# Substitutions in a minibinder against a bacterial thioesterase

Target thioesterase: MTDITPTLADYPYKVTIATRWQDNDAYGHINNVVYYGFFDTAVNRFLIEEGGLDIHNGQTVAYVVSSQCQYIAPAAYPEDIFVGLRVIKIGRSSVTYGLSVYAGENKRRVAHGQFVHVFVDRKTDKAIPIPVNVKAALESIVEVM

Starting binder: QPHWPNRTVVAVDVPRPDGRITRILAILNPDGTIDRVYAADMRNGVQGEPREVSIRDLSAEVIRRLLAAAR

Here is the predicted structure of the unmutated complex.
């Protein structure tokens, strides 16, 4: 059991996301469900840039079959969002990602969670092996923090 | 306030018969029951704008998947 809270620097892959005015809800904070868009951004950027995934013309797509996120503290526009990403587990057709979200100039940790992607054939929706180049990229960020 | 800290959110992606993918998100109460539910259309693997929906609009299978994700 780890009793040390990770910092952004502990993550092997990081993405900075500028927030938008519309990310705030009526209470002046980013709605918890909006954070899932930040997670999608970080994961898909990794898969495209590092894994070479062709989101437009490729035969492979990924679905989030399960996700859980714990929210620690609020964040708000115009704070920047910093997402740390690592891979917890790689299966034949699935990947479990671990993520933490940091916000603002001081990069305080505001959320953390896990995502499970299943890779499927775009035409049949059946699970398929993770493409070789995507798997190699995922393996490069499997480090335990 | 529906967006308090120390809440858990769970999500599942649901393929639709017309080929679209809808993400269903649930904000959980501390006791693990569902407080609020949102739906968002997925575009190229990225979540679109979430809209609150009624839990009554969800199938039993989707509800089971959401609660399983909470564990």
């Amino acid at each position: 059991m780890t009793d040390i809270t990770p910092t952004l620097a502990d993550y092997p892959y990081k993405v900075t996301i500028a927030t938008r005015w519309q990310d705030n809800d009526a209470y002046g904070h980013i709605n918890n469900v909006v954070y899932y868009g930040f997670f999608d951004t970080a994961v898909n950027r990794f898969l495209i840039e590092e894994g070479g995934l062709d989101i437009h013309n490729g035969q492979t797509v990924a679905y989030v079959v399960s996700s859980q996120c714990q929210y620690i503290a609020p964040a708000a526009y115009p704070e920047d969002i910093f997402v740390g990403l690592r891979v917890i587990k790689i299966g034949r057709s699935s990947v479990t990602y671990g993520l933490s979200v940091y916000a603002g100039e001081n990069k305080r940790r505001v959320a953390h969670g896990q995502f499970v992607h299943v890779f499927v054939d775009r035409k049949t929706d059946k699970a398929i092996p993770i493409p070789v180049n995507v798997k190699a990229a995922l393996e490069s960020i499997v480090e335990v923090m | 306030q529906p967006h308090w800290p120390n809440r858990t959110v769970v999500a599942v992606d649901v393929p639709r018969p017309d080929g679209r993918i809808t993400r269903i998100l649930a904000i959980l109460n501390p006791d693990g029951t569902i407080d609020r539910v949102y739906a968002a259309d997925m575009r190229n693997g990225v979540q679109g704008e979430p809209r609150e929906v009624s839990i009554r609009d969800l199938s039993a299978e989707v509800i089971r998947r959401l609660l399983a994700a909470a564990r």

All structures and binding effects here come from computed models of the complex, not from measurements.

## 1. Mutant Y38R

Q: What happens to binding of the target when the starting binder carries Y38R?

A: Predicted binding stays level, so the starting design remains the baseline, the best design so far. In the binder's third strand, Y38 rests against target V33, whereas arginine only grazes it. Close packing from this position seems dispensable.

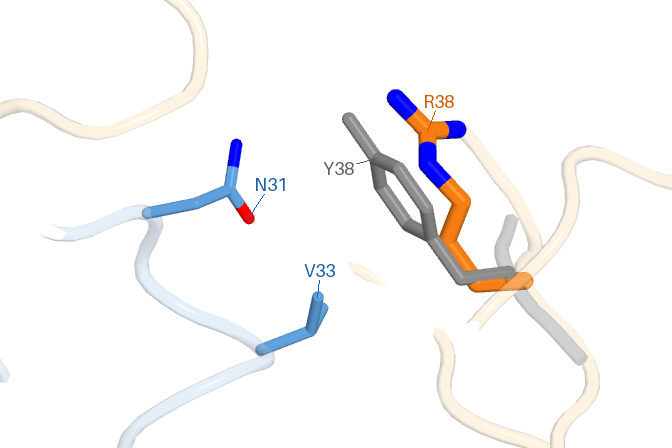
Y38R beside target N31 and V33, with the old side chain in gray, the new one in orange and target residues in blue. These views use one predicted model apiece and draw its polar contacts as dashes; a bond that most other predictions lack is treated as absent in the text.

## 2. Mutant A11K

Q: Does A11K enhance binding to the target?

A: No, it sharply reduces predicted binding. In the binder's first strand, A11 touches target Y36 and forms a backbone hydrogen bond with target S67. With lysine, the binder cannot be placed reliably, perhaps because a long, charged side chain does not fit there.

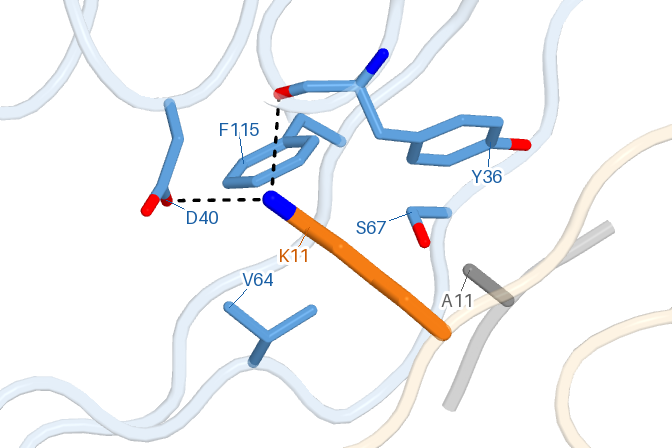
A11K among target Y36, D40, V64, S67 and F115.

## 3. Mutant Y38F

Q: Rank Y38F against the baseline: which binds more strongly?

A: Neither; they look equivalent in the models. Phenylalanine meets target V33 as tyrosine does, suggesting that the hydroxyl adds little to this nonpolar contact. The baseline keeps Y38.

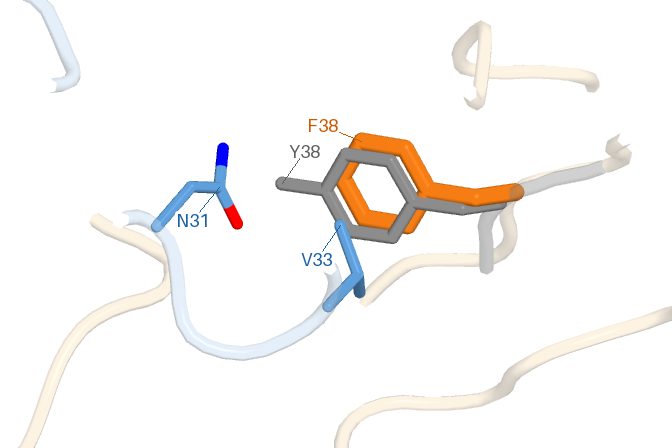
Y38F beside target N31 and V33.

## 4. Mutant Q1I, P2A, A11E

Q: What happens to binding when the binder carries Q1I, P2A and A11E?

A: Predicted binding deteriorates greatly. In the baseline, binder Q1 brushes target Y27, P2 lies against that same ring, and A11 meets target Y36. The mutant has no dependable docking position. Another large, charged residue at position 11 is a plausible cause, though the substitutions are not tested separately.

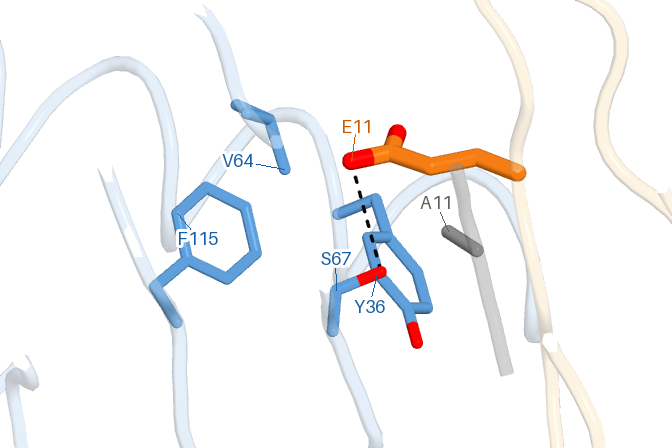
A11E among target Y36, V64, S67 and F115.

## 5. Mutant T8R, V9Q, D13K

Q: Do T8R, V9Q and D13K together enhance binding?

A: No, modelled binding falls steeply, and no credible complex emerges. All three sit in the binder's first strand, where T8 contacts target Q68 and Q70, V9 contacts target Y36 and Y71, and D13 contacts target Y63 and V64. V9 and D13 also bond to the target's backbone. Long polar replacements may disrupt this strand pairing, but none can be blamed alone.

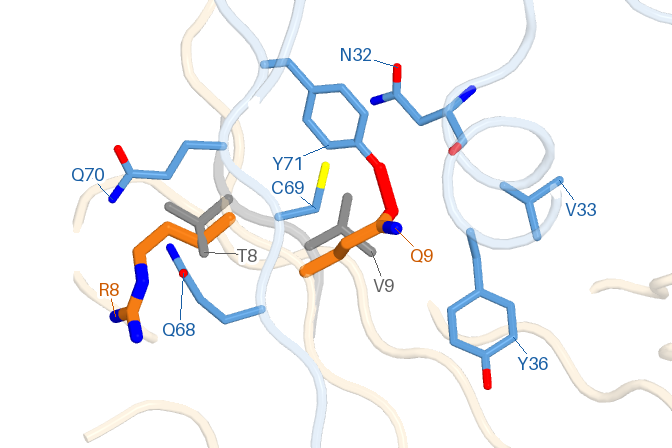
V9Q and T8R near target Y36, Q68, C69, Q70 and Y71.

## 6. Mutant T8V

Q: Which binds more strongly, T8V or the baseline?

A: Neither; the predictions are about equal, and T8 stays. Valine gives up the hydrogen bond to target Q70 but still leans on target Q68. Threonine and valine share a beta-branched shape that suits strands, which may matter more here than the hydroxyl.

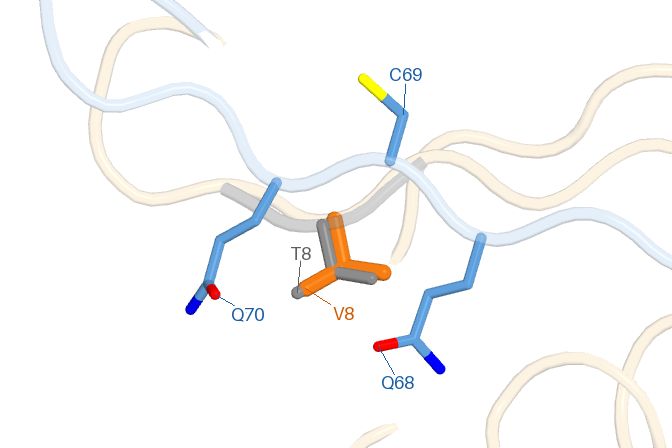
T8V beside target Q68, C69 and Q70.

## 7. Mutant L25K

Q: What happens to binding with L25K?

A: Binding is predicted to deteriorate severely. L25, in the binder's second strand, covers target V33 and Y36. With lysine, the binder's placement becomes uncertain, probably because burying a charge against this hydrophobic patch is costly.

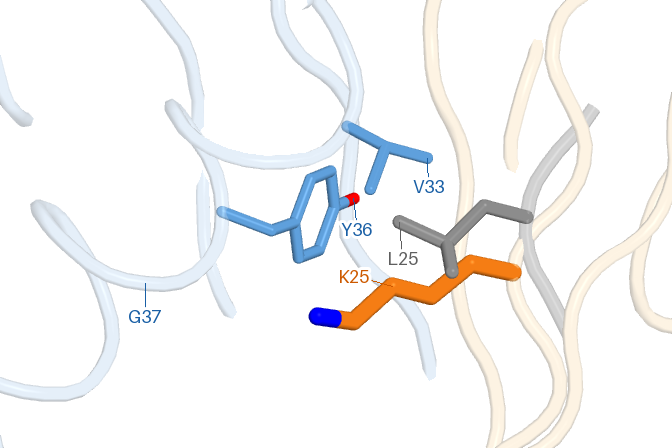
L25K near target V33, Y36 and G37.

## 8. Mutant A11G

Q: Does A11G enhance binding to the target?

A: Yes, it enhances predicted binding and becomes the baseline. Glycine loses alanine's contact with target Y36, but keeps the backbone pairing with target S67 and adds further hydrogen bonding to that residue. Binder H3 now meets target Y27, binder R23 meets target Y36, and binder R65 bonds to the backbone of target V65, although binder V46 leaves target D40. Removing the methyl group may let the strand settle closer.

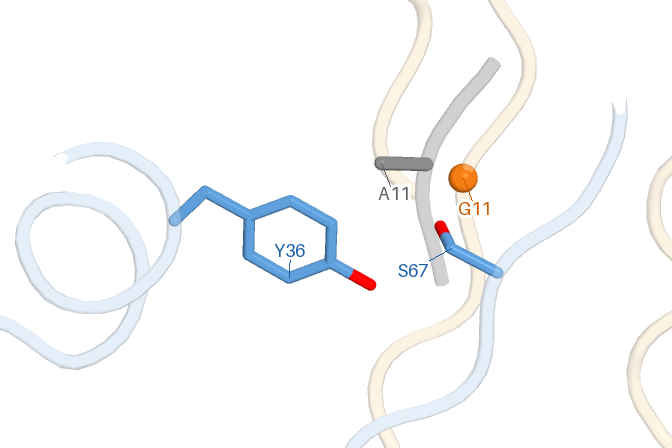
A11G beside target Y36 and S67.

## 9. Mutant R7K, V10W, V12A

Q: Rank the mutant carrying R7K, V10W and V12A against the baseline: which binds more strongly?

A: The baseline does, according to the models. In the binder's first strand, K7 preserves the backbone bond to target Y71, and position 12 makes only light contact either way. W10 loses valine's packing against target Q68, while binder H3 loses target D25 and Y27, and binder N6 its bond to target Y71. The bulky tryptophan is a reasonable suspect, but is not tested alone.

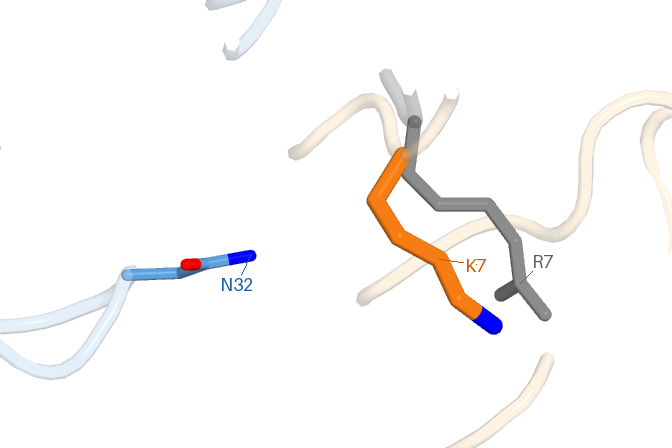
R7K near target N32.

## 10. Mutant G11T

Q: What happens to binding when the binder carries G11T?

A: Computed binding deteriorates drastically. G11 hydrogen-bonds to target S67 through its backbone, whereas the threonine mutant finds no convincing fit. Threonine is uncharged and usually comfortable in strands, so crowding is the likelier explanation.

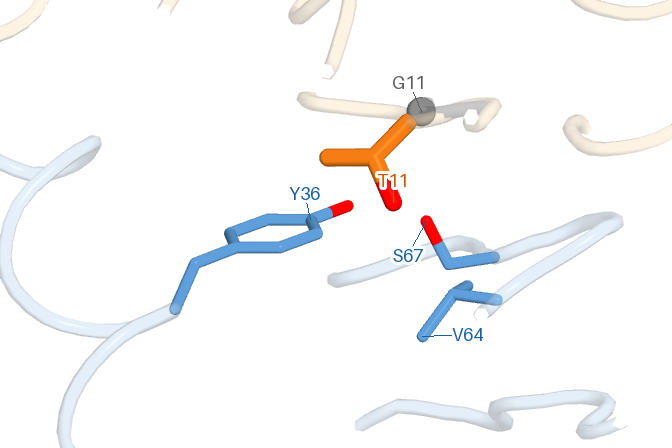
G11T, laid onto the baseline's pose, near target Y36, V64 and S67.

## 11. Mutant T8Q

Q: Does T8Q enhance binding?

A: No, it reduces predicted binding. T8 sits against target Q68, but glutamine only skims that strand, and binder A69 and A70 lose their backbone hydrogen bonds to Q68. Together with T8V, this suggests a preference for a compact, beta-branched residue.

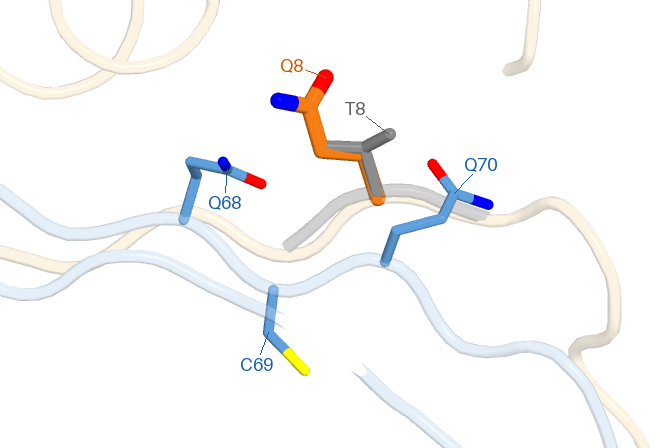
T8Q beside target Q68, C69 and Q70.

## 12. Mutant I21E, A70G

Q: Which binds more strongly, the mutant with I21E and A70G or the baseline?

A: The baseline is predicted to be stronger. I21, in the binder's second strand, lies against target Y63, while glutamate holds no consistent contact. In the binder's helix, G70 loses alanine's backbone bond to target Q68. Lost hydrophobic packing, a helix loosened by glycine, or both could be responsible.

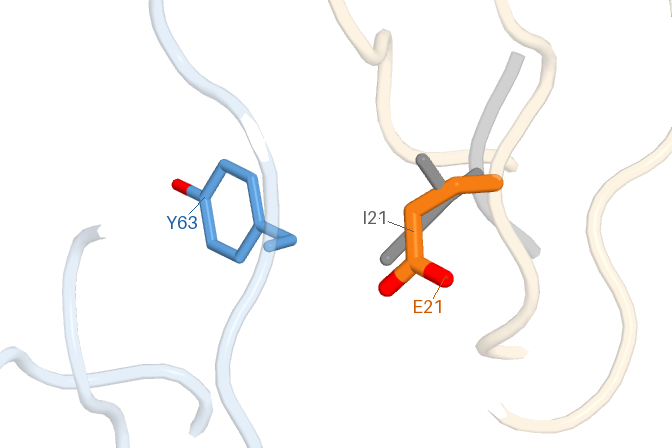
I21E near target Y63.

## 13. Mutant W4L, V9L

Q: What happens to binding with W4L and V9L?

A: Modelled binding deteriorates greatly. W4, in the binder's N-terminal loop, touches target N32 and hydrogen-bonds to it through the backbone; leucine does neither. L9 retains valine's contacts with target Y36, C69 and Y71. The visible loss is in the loop, but the larger residue at position 9 may also contribute.

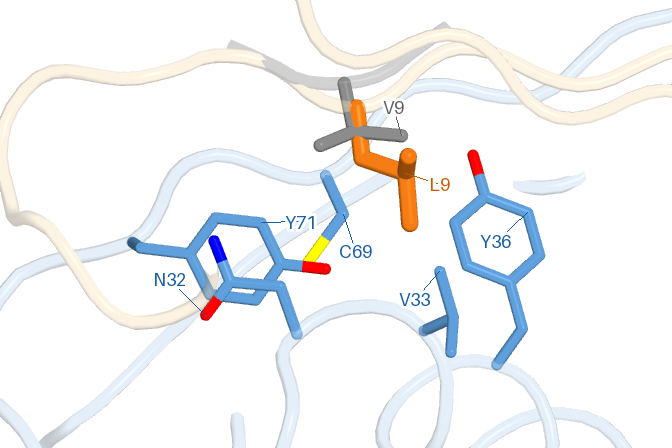
V9L among target N32, V33, Y36, C69 and Y71.

## 14. Mutant W4Y, I21V, R65Y

Q: Do W4Y, I21V and R65Y together enhance binding?

A: Yes, they enhance predicted binding, and all three join A11G in the baseline. Binder V21 preserves the nonpolar contact with target Y63, and binder V12 gains packing against target V65. Yet Y4 loses tryptophan's hold on target N32, and Y65, in the binder's helix, lacks arginine's bond to the target V65 backbone in this model. These contacts do not readily explain the gain.

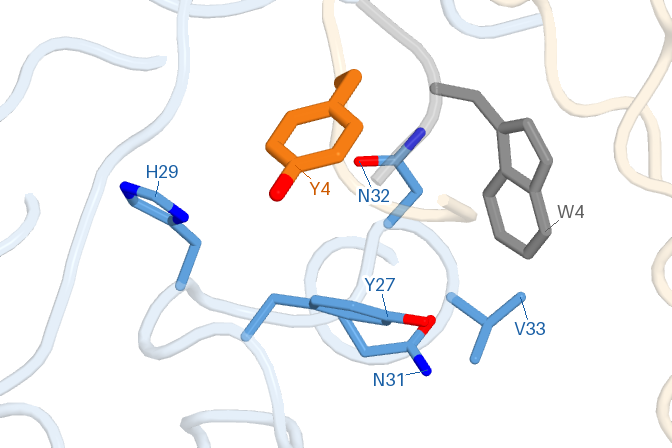
W4Y near target Y27, H29, N31, N32 and V33.

## 15. Mutant H3R, V9L

Q: Rank H3R with V9L against the baseline: which binds more strongly?

A: The baseline is expected to bind more strongly. Binder loop position 3 moves from target H29 to Y27. L9 adds contact with target V33 but loses its backbone bond to target Y36, and binder I27, G45 and Q47 lose contacts with target V33, N44 and D40, respectively. Leucine may wedge the surfaces apart, although both V9L mutants carry another substitution.

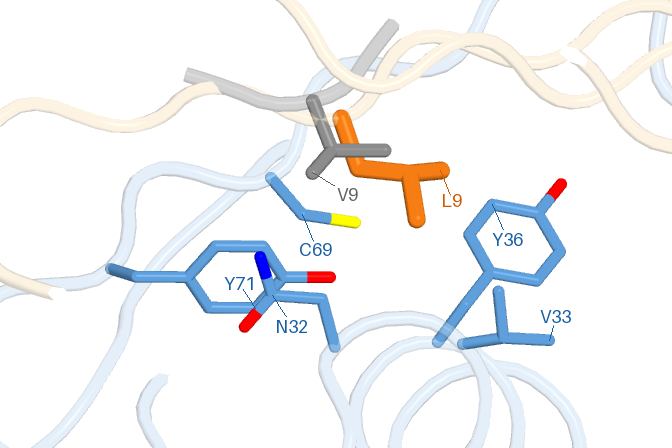
V9L beside target V33, Y36, C69 and Y71.

## 16. Mutant G11M

Q: What happens to binding when the binder carries G11M?

A: Predicted binding deteriorates sharply. Methionine reaches target Y36, V64 and S67, but glycine's hydrogen bonds to S67 disappear. Binder V12 also loses target V65, and binder D13 its hydrogen bonds to target V64. The side chain appears to pry the paired strands apart, a cost that new contacts elsewhere do not repay.

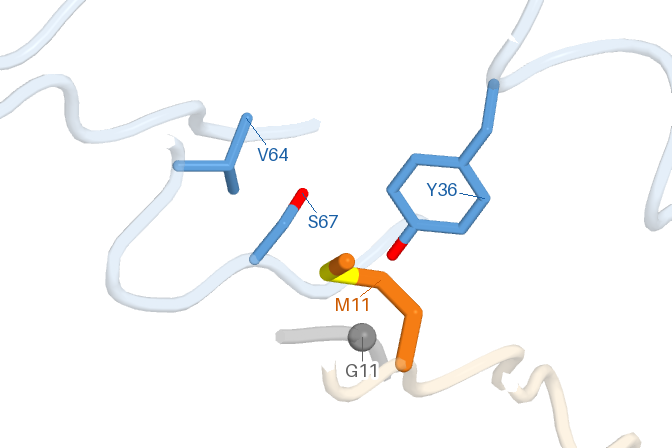
G11M among target Y36, V64 and S67.

## 17. Mutant I27V, A69L

Q: Do I27V and A69L together enhance binding?

A: Yes, computed binding improves, and both enter the baseline. In the binder's second strand, V27 retains little of isoleucine's contact with target V33. In the helix, L69 settles against target S66, where alanine only brushes neighbouring S67 and Q68. Leucine's longer reach may help seat the helix, but neither substitution is isolated.

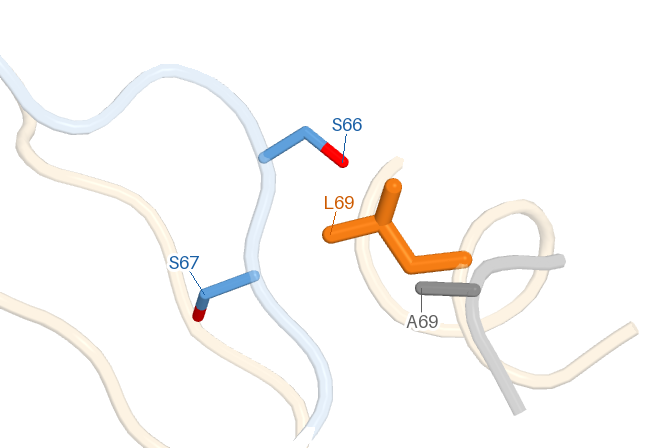
A69L beside target S66 and S67.

## 18. Mutant L25M, V46M

Q: Which binds more strongly, the mutant with L25M and V46M or the baseline?

A: The predictions favor the baseline. Binder M25 still covers target V33 and Y36, but loop residue M46 loses valine's contact with target D40. Its neighbours G45 and Q47 lose backbone bonds to target N44 and D40. A displaced loop could explain the decline, though L25M may share the cost.

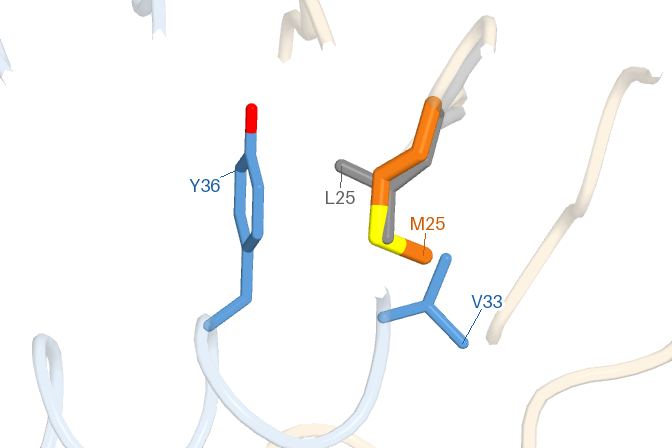
L25M beside target V33 and Y36.

## 19. Mutant Q1H, P2S

Q: What happens to binding with Q1H and P2S?

A: Predicted binding stays level, and the baseline is unchanged. Binder H1 meets target Y27 as glutamine does. S2 trades proline's packing against target D25, Y27 and N31 for a hydrogen bond to N31 and still bonds to target N32, while binder P5 gains contact with target I72. These gains and losses seem to balance.

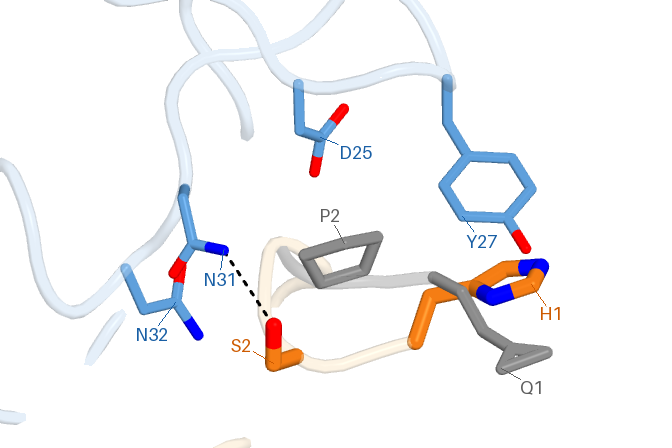
P2S and Q1H near target D25, Y27, N31 and N32.

## The final design

The best design carries W4Y, A11G, I21V, I27V, R65Y and A69L, and its predicted binding is far better than that of the starting binder.

Final binder: QPHYPNRTVVGVDVPRPDGRVTRILAVLNPDGTIDRVYAADMRNGVQGEPREVSIRDLSAEVIRYLLALAR

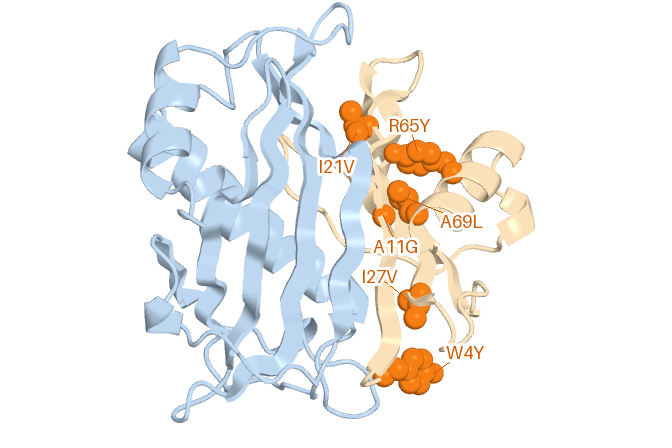
The final complex, with the target in pale blue, the binder in pale orange and side chains that differ from the start as orange spheres.

## What this target wants from a binder

The predictions favor a binder strand that pairs closely with the target's backbone at V64, S67, C69 and Y71. Along that strand, binder position 11 does best as glycine and tolerates alanine. Position 8 suits threonine or valine. The valines at 9, 10 and 12 and the aspartate at 13 are worth keeping, although they change only in combined mutants.

Around the strand, the models favor nonpolar side chains of moderate size: binder L25 over target V33 and Y36, valine or isoleucine at 21 against target Y63, and L69 against target S66. The final model also retains a salt bridge from binder R23 to target D40, with the binder's G45–Q47 loop bonded to target D40 and N44. Binder positions 1, 2 and 38 accept some variation.

The predictions argue most clearly against anything larger than alanine at binder position 11 and against lysine at 25. Glutamine at 8 also fares worse, as do combinations containing leucine at 9, tryptophan at 10, glutamate at 21 or methionine at 46. Extra side-chain packing appears to be a poor trade when it costs backbone hydrogen bonds.